# Nanobody variants against a STAS domain-containing protein

The target, a STAS domain-containing protein from Archaea: MEIEEKSVGNVEILSLNGRLDAYLSNGVERSINALIDKGSVRIVANFDGVEYISSSGLRVMLASLKRLKKVQGDIKLACLKPYVKEVFDIAGFTQLFEIYEREEEAVNSFKGKKL

The starting nanobody binder, numbered sequentially rather than by an antibody scheme: QVQLVESGGGLVQPGGSLRLSCAASGFIFLFYAMNWVRQPPGKGLEWVSAIDGLFDDKYYADSVEGRFTIIRDNDKKMVYLQMTSLKTEDTAVYYCARVPVFLFYLGVRSGVPEGQGTQVTVSS

A model of the two together, with the target as the first chain:
Amino acid sequence: MEIEEKSVGNVEILSLNGRLDAYLSNGVERSINALIDKGSVRIVANFDGVEYISSSGLRVMLASLKRLKKVQGDIKLACLKPYVKEVFDIAGFTQLFEIYEREEEAVNSFKGKKL
Amino acid sequence: QVQLVESGGGLVQPGGSLRLSCAASGFIFLFYAMNWVRQPPGKGLEWVSAIDGLFDDKYYADSVEGRFTIIRDNDKKMVYLQMTSLKTEDTAVYYCARVPVFLFYLGVRSGVPEGQGTQVTVSS
């Protein structure tokens, strides 16, 4: 599955698999919008399966962050491979997103006290 | 090595039109919002317009809205300002400027001039 969803407590986890191009980005956008529509405002995007991100992917991630911030939510990123992290660094997105090495760390960050 | 080169200015009568150009190099153009700022004679910098690279969102100062159009060409790394219905108060040196896309979405709309600018003079 290109996008796999699971819940840990009140945190939704989207595991992304493949190239974050225009096609996958549309799917990500739909999944995040559906989660927000049902009141899920704590999202972790797991990038372990992603080795490529396009401008469409960057746009969707930024739009999702903006939408979640409006409802006092957040989207946090985990498991960025070095190349994808470099693209985020160059775009300045490391200044906007909380990025964690592991999924568990990102999930735990929503508990209000960092360990 | 960042370069922003403005051109297209000139002398024009009130009600006239001009198209300014900005050629960009030395940075990843897509990751910057681009804007136009101007400096009227004897005054400080005044923000005119902005356009991002990721969304097709355009923004204008109230004084130019409806008269000026900002245009972006990511392939050529060009920004344009199409000016119509020019007024004497539009007389200024016009500069293009850049803002990192992340700062733009945090509300920073105006960058700092990095080029020589292009003179626009609106006079009878």

All structures and binding outcomes here come from computation, and none has been measured.

## Step 1: P100→S, V101→I and V112→D

Q: Binder V101 grazes target A91 and F93, while binder P100 and V112 make no lasting target contact. What do P100→S, V101→I and V112→D do together?

A: They are predicted to destabilize the complex, so the starting design remains the current lead. The variant has no reliable pose. Losing proline's rigidity may loosen the binding loop, but no single mutation can be blamed.

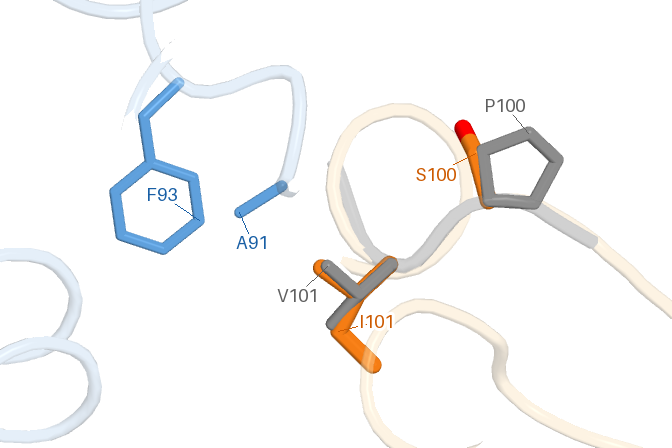
Binder V101→I and P100→S are overlaid on the earlier pose near target A91 and F93, with old side chains gray, new ones orange and target residues blue. Dashes in these pictures mark polar contacts in a single prediction; the text counts only contacts that most of the models share.

## Step 2: Y105→G

Q: Binder Y105 rests against target L62. What happens when Y105→G removes its side chain?

A: The mutation is predicted to destabilize the complex and is dropped. The binder can no longer be placed with confidence, probably because glycine leaves L62 uncovered and makes the loop more flexible.

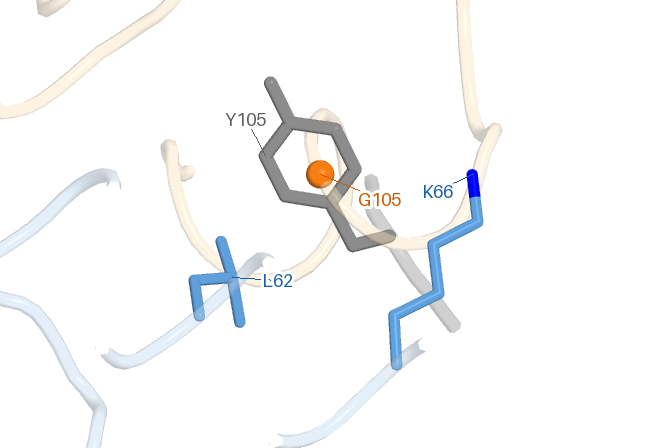
Binder Y105→G is shown with target L62 and K66.

## Step 3: Y105→F

Q: Y105→F keeps the binder ring that meets target L62 but removes its hydroxyl. How does it fare?

A: It is predicted to stabilize the complex and joins the current lead. F105 touches target L62, K66 and L96, and binder L54 gains contact with target L58. A wholly nonpolar ring plausibly fits better among leucines and the hydrocarbon stem of a lysine.

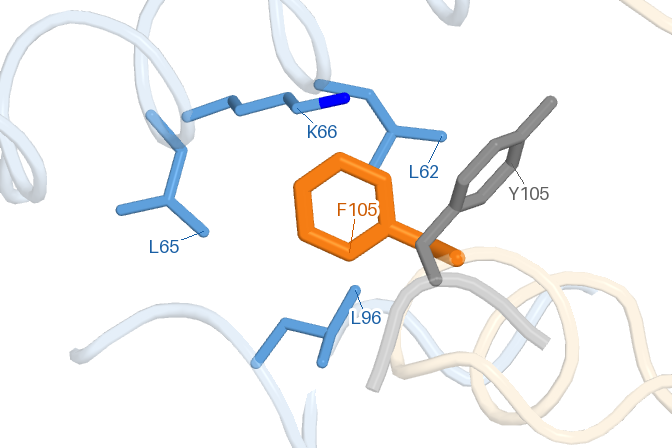
Binder Y105→F appears beside target L62, L65, K66 and L96.

## Step 4: F102→S

Q: Binder F102 lies against target G92, Q95 and L96. What follows from F102→S, which puts a small polar group there?

A: Serine is predicted to destabilize the complex severely, so F102 stays. No dependable pose emerges. Since target G92 has no side chain, it likely offers a surface that a flat ring covers much better than serine.

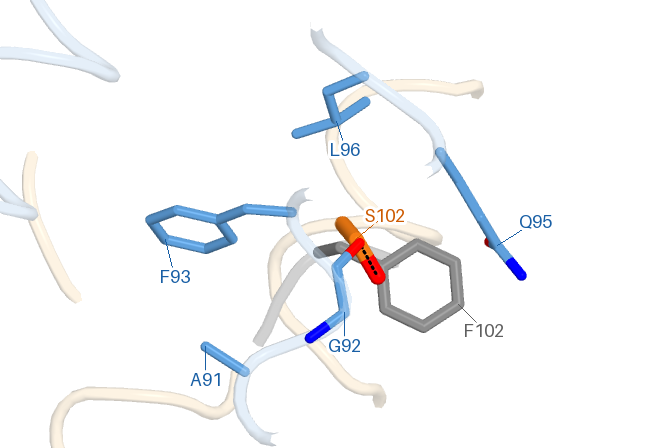
Binder F102→S is shown with target A91, G92, F93, Q95 and L96.

## Step 5: I28→L, F31→V and L54→E

Q: Binder I28 touches target I90, and binder F31 meets target L58, I90 and A91. Binder L54 contacts target S55 and L58, with a backbone hydrogen bond to R59. What is the combined effect of I28→L, F31→V and L54→E?

A: The set is predicted to destabilize the complex greatly and is discarded. Its pose is uncertain. Valine may be too short to replace the ring, and glutamate brings charge near a leucine, but this step cannot separate the mutations.

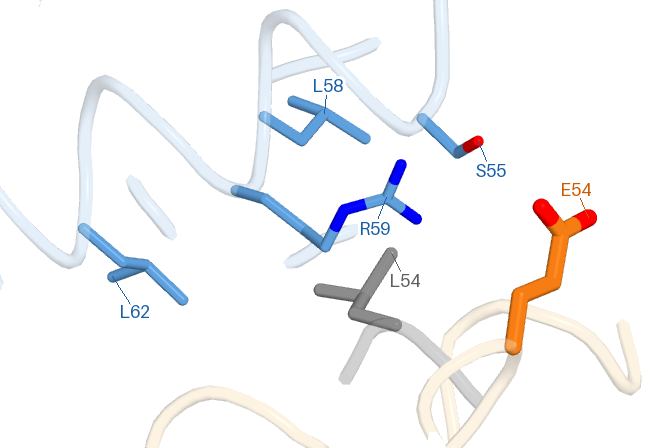
Binder L54→E is overlaid on the earlier pose beside target S55, L58, R59 and L62.

## Step 6: F102→W

Q: F102→W enlarges the binder ring lying on target G92, Q95 and L96. How does the complex respond?

A: Tryptophan is predicted to stabilize it and is carried forward. W102 touches the same target residues, although binder I28 loses contact with target I90. The broader ring may cover the same patch more fully.

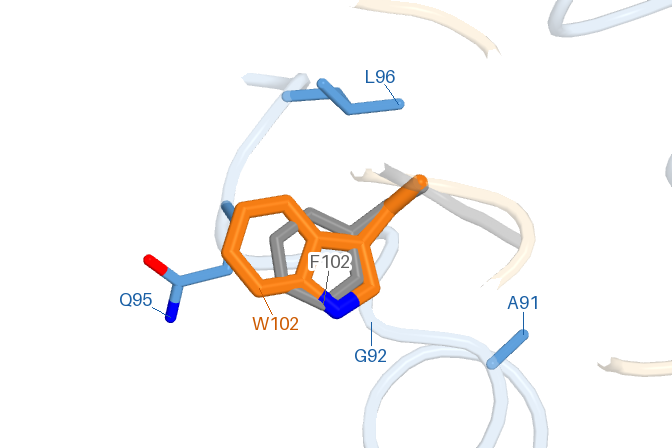
Binder F102→W appears with target A91, G92, Q95 and L96.

## Step 7: W102→D

Q: Binder W102 now covers target G92, Q95 and L96. What if W102→D puts a short acidic side chain there?

A: The current lead keeps W102, because aspartate is predicted to destabilize the complex sharply. No trustworthy pose results. The mutation probably both removes the ring's packing and sets a charge against a largely nonpolar surface.

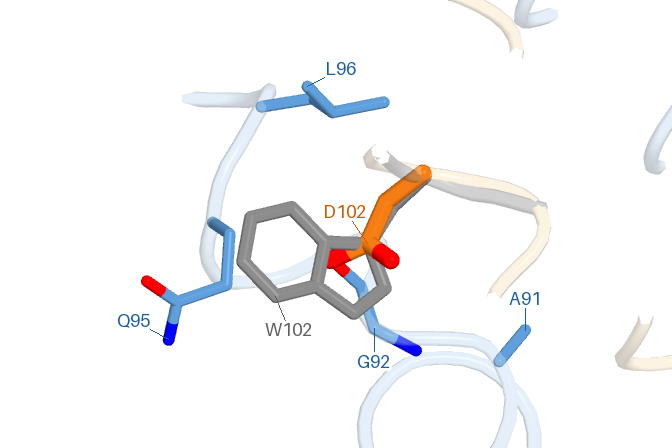
Binder W102→D is laid onto the earlier pose near target A91, G92, Q95 and L96.

## Step 8: L54→Y

Q: In the current lead, binder L54 engages the target through a backbone hydrogen bond to R59. What does L54→Y do?

A: This mutation is predicted to stabilize the complex and is kept. Y54 retains the hydrogen bond and lies against target L58, R59 and L62, while binder D57 gains a salt bridge to target K66. The ring seems to reach across helix surface that leucine covers poorly.

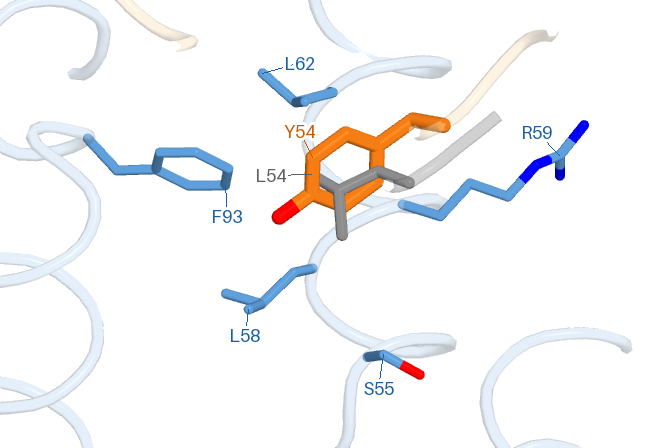
Binder L54→Y is shown among target S55, L58, R59, L62 and F93.

## Step 9: K58→E, V101→I and W102→Y

Q: Binder K58 has no persistent target contact, binder V101 brushes target L62, A91 and F93, and binder W102 covers target G92, Q95 and L96. How do K58→E, V101→I and W102→Y fare?

A: Together they are predicted to destabilize the complex, and none is kept. Each position's contacts are unchanged, so they do not explain the result. A smaller, more polar ring at 102 is one possible cause, but it is not tested alone.

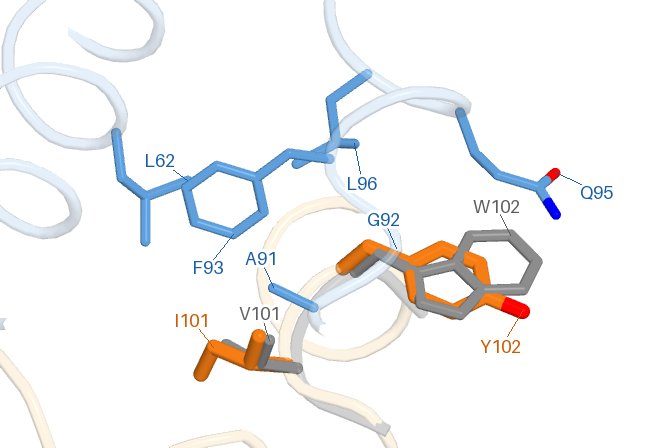
Binder W102→Y and V101→I appear with target L62, A91, G92, F93, Q95 and L96.

## Step 10: F55→R

Q: Binder F55 sits against target R59, L62 and A63. What comes of F55→R?

A: Arginine is predicted to destabilize the complex strongly, leaving the current lead unchanged. The variant cannot be placed reliably. Its positive charge may repel target R59, and it is likely a poor partner for nonpolar L62 and A63.

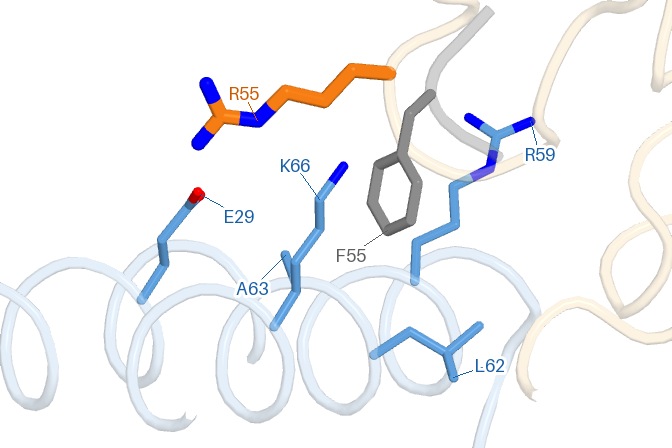
Binder F55→R is shown with target E29, R59, L62, A63 and K66.

## Step 11: Y54→T

Q: Binder Y54 contacts target L58, R59 and L62 and has a backbone hydrogen bond to R59. What happens with Y54→T, which offers a hydroxyl on a smaller, branched side chain?

A: The swap is predicted to destabilize the complex greatly, so Y54 stays. There is no dependable pose to inspect. Threonine probably lacks the reach and nonpolar surface that tyrosine, and to a lesser degree leucine, supplies.

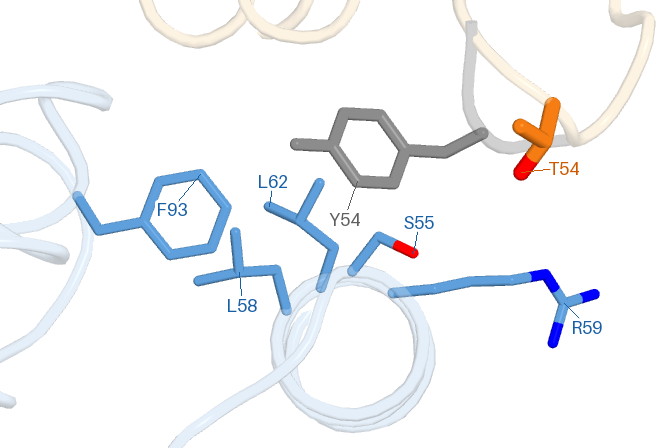
Binder Y54→T is overlaid on the earlier pose with target S55, L58, R59, L62 and F93.

## Step 12: W102→S

Q: Binder W102 rests on target G92, Q95 and L96. With Y54 now in the binder, what does W102→S do?

A: It is predicted to destabilize the complex and is set aside. S102 still touches target G92 and L96 and forms a hydrogen bond to Q95, which apparently does not repay the loss of the ring. The penalty is milder than in step 4, perhaps because binder Y54 now helps hold the pose.

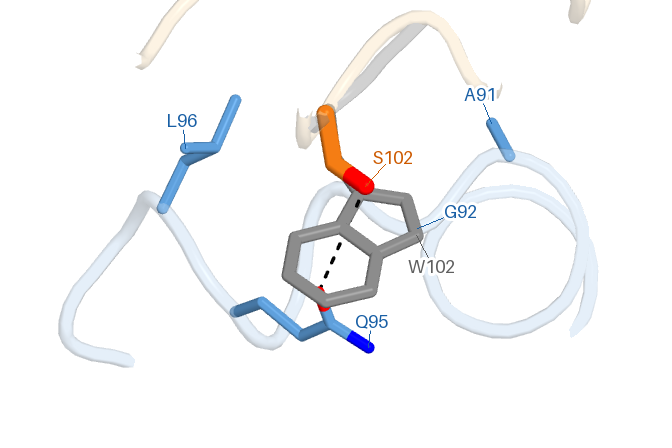
Binder W102→S appears beside target A91, G92, Q95 and L96.

## Step 13: F105→E

Q: Binder F105 now touches target L62, L65, K66 and L96. What is the effect of F105→E, which places an acid near that lysine?

A: Glutamate is predicted to destabilize the complex, and F105 is retained. E105 contacts target L62, K66 and L96 and forms a salt bridge with K66. However, the L65 contact disappears, as does the bridge from binder D57 to K66. The mutation seems to trade one ion pair for another while giving up nonpolar packing.

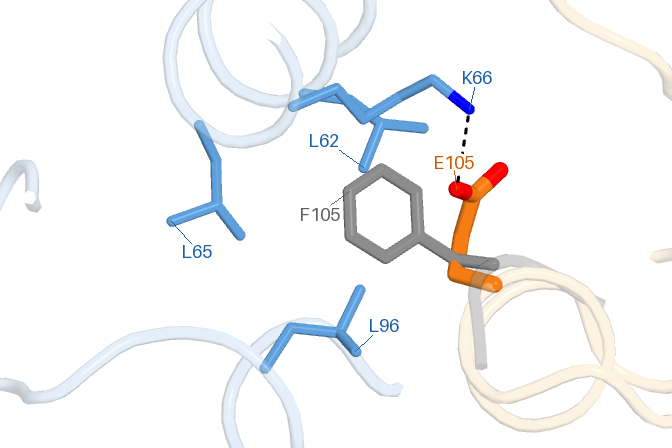
Binder F105→E is shown with target L62, L65, K66 and L96.

## Step 14: F31→P

Q: Binder F31 nestles against target L58, I90 and A91. How does F31→P fare?

A: Proline is predicted to destabilize the complex severely and is not adopted. The pose becomes uncertain. Proline probably cannot fill the ring's space and may also distort the loop. A need for bulk would fit step 5 too, although valine is not tested alone there.

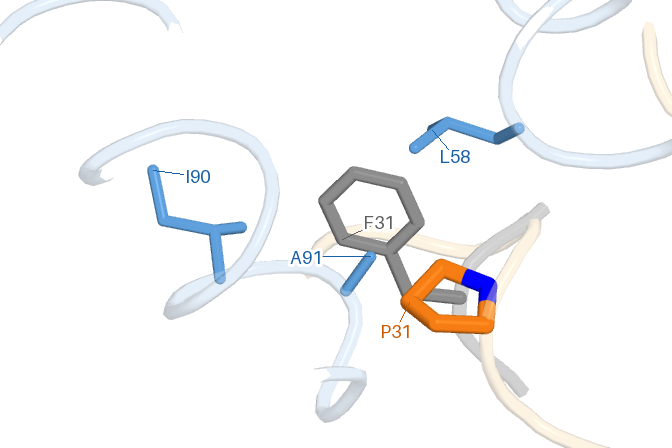
Binder F31→P appears with target L58, I90 and A91.

## Step 15: Y54→F, F55→L and R109→F

Q: Binder Y54 meets target L58, R59 and L62, binder F55 meets target R59, L62 and A63, and binder R109 has no lasting target contact. What do Y54→F, F55→L and R109→F do together?

A: All three enter the current lead, as the combination is predicted to stabilize the complex. F54 keeps tyrosine's contacts, including the backbone hydrogen bond, and adds target F93. L55 touches target L62 and A63 but no longer R59, and F109 makes no consistent contact. A better nonpolar fit at 54 is plausible, but the credit cannot be assigned to one mutation.

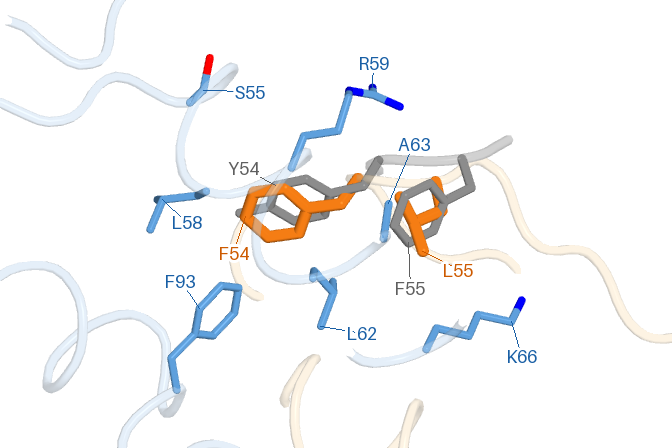
Binder Y54→F and F55→L are shown with target S55, L58, R59, L62, A63, K66 and F93.

## Step 16: L30→I

Q: Binder L30 only grazes target S55. What results from L30→I, which moves the side chain's branch nearer the backbone?

A: The mutation is predicted to destabilize the complex, so L30 stays. I30 grazes target S55 as before, but binder F54 loses its backbone hydrogen bond to target R59. The altered branching may shift the neighboring loops.

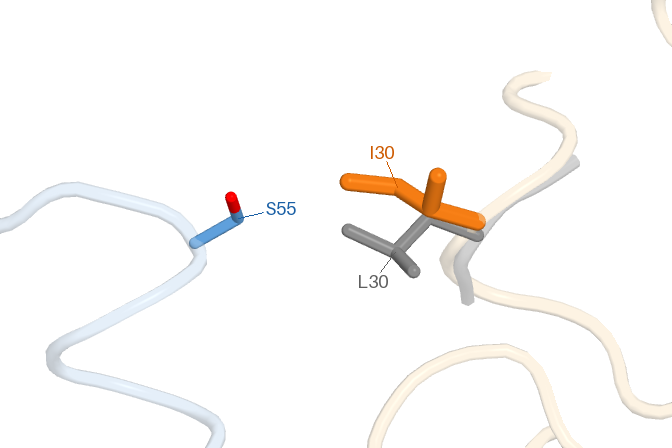
Binder L30→I appears beside target S55.

## The resulting design

The best design overall is: QVQLVESGGGLVQPGGSLRLSCAASGFIFLFYAMNWVRQPPGKGLEWVSAIDGFLDDKYYADSVEGRFTIIRDNDKKMVYLQMTSLKTEDTAVYYCARVPVWLFFLGVFSGVPEGQGTQVTVSS

It differs from the start by L54→F, F55→L, F102→W, Y105→F and R109→F, which together are predicted to stabilize the complex greatly. Its interface is modelled with confidence.

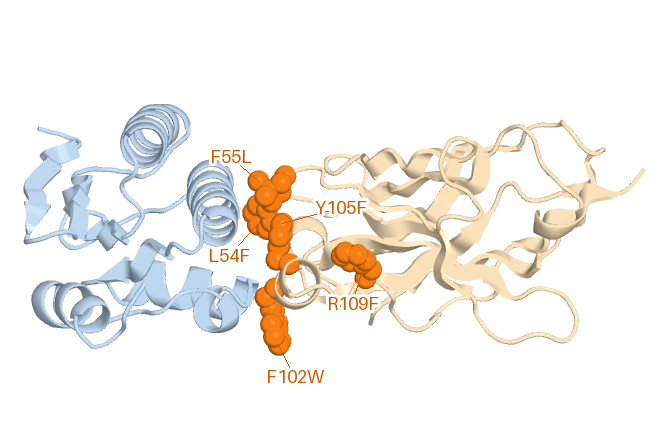
The whole final complex is shown with the target pale blue, the binder pale orange and side chains that differ from the start as orange spheres.

## What this target wants from a binder

The predictions favor broad nonpolar coverage of the target helix bearing L58, L62 and A63 and of the adjacent stretch from I90 to L96. Aromatic binder residues carry much of this interface. Position 31 favors phenylalanine against target L58, I90 and A91. Position 54 favors a ring across target L58, R59 and L62. Position 102 does best with tryptophan over target G92, Q95 and L96, and position 105 with phenylalanine against target L62.

Around these rings, the favored designs have a nonpolar side chain at binder position 55, either leucine or phenylalanine, and binder L106 against target L96. The best also keeps the backbone hydrogen bond between binder position 54 and target R59, and the salt bridge from binder D57 to target K66.

The predictions disfavor small replacements at binder positions 31, 54, 102 and 105, arginine at 55, and acids at 102 or 105. A new hydrogen bond or salt bridge does not make up for a lost ring in these variants, and even a conservative mutation at the edge, such as binder L30→I, can weaken predicted binding.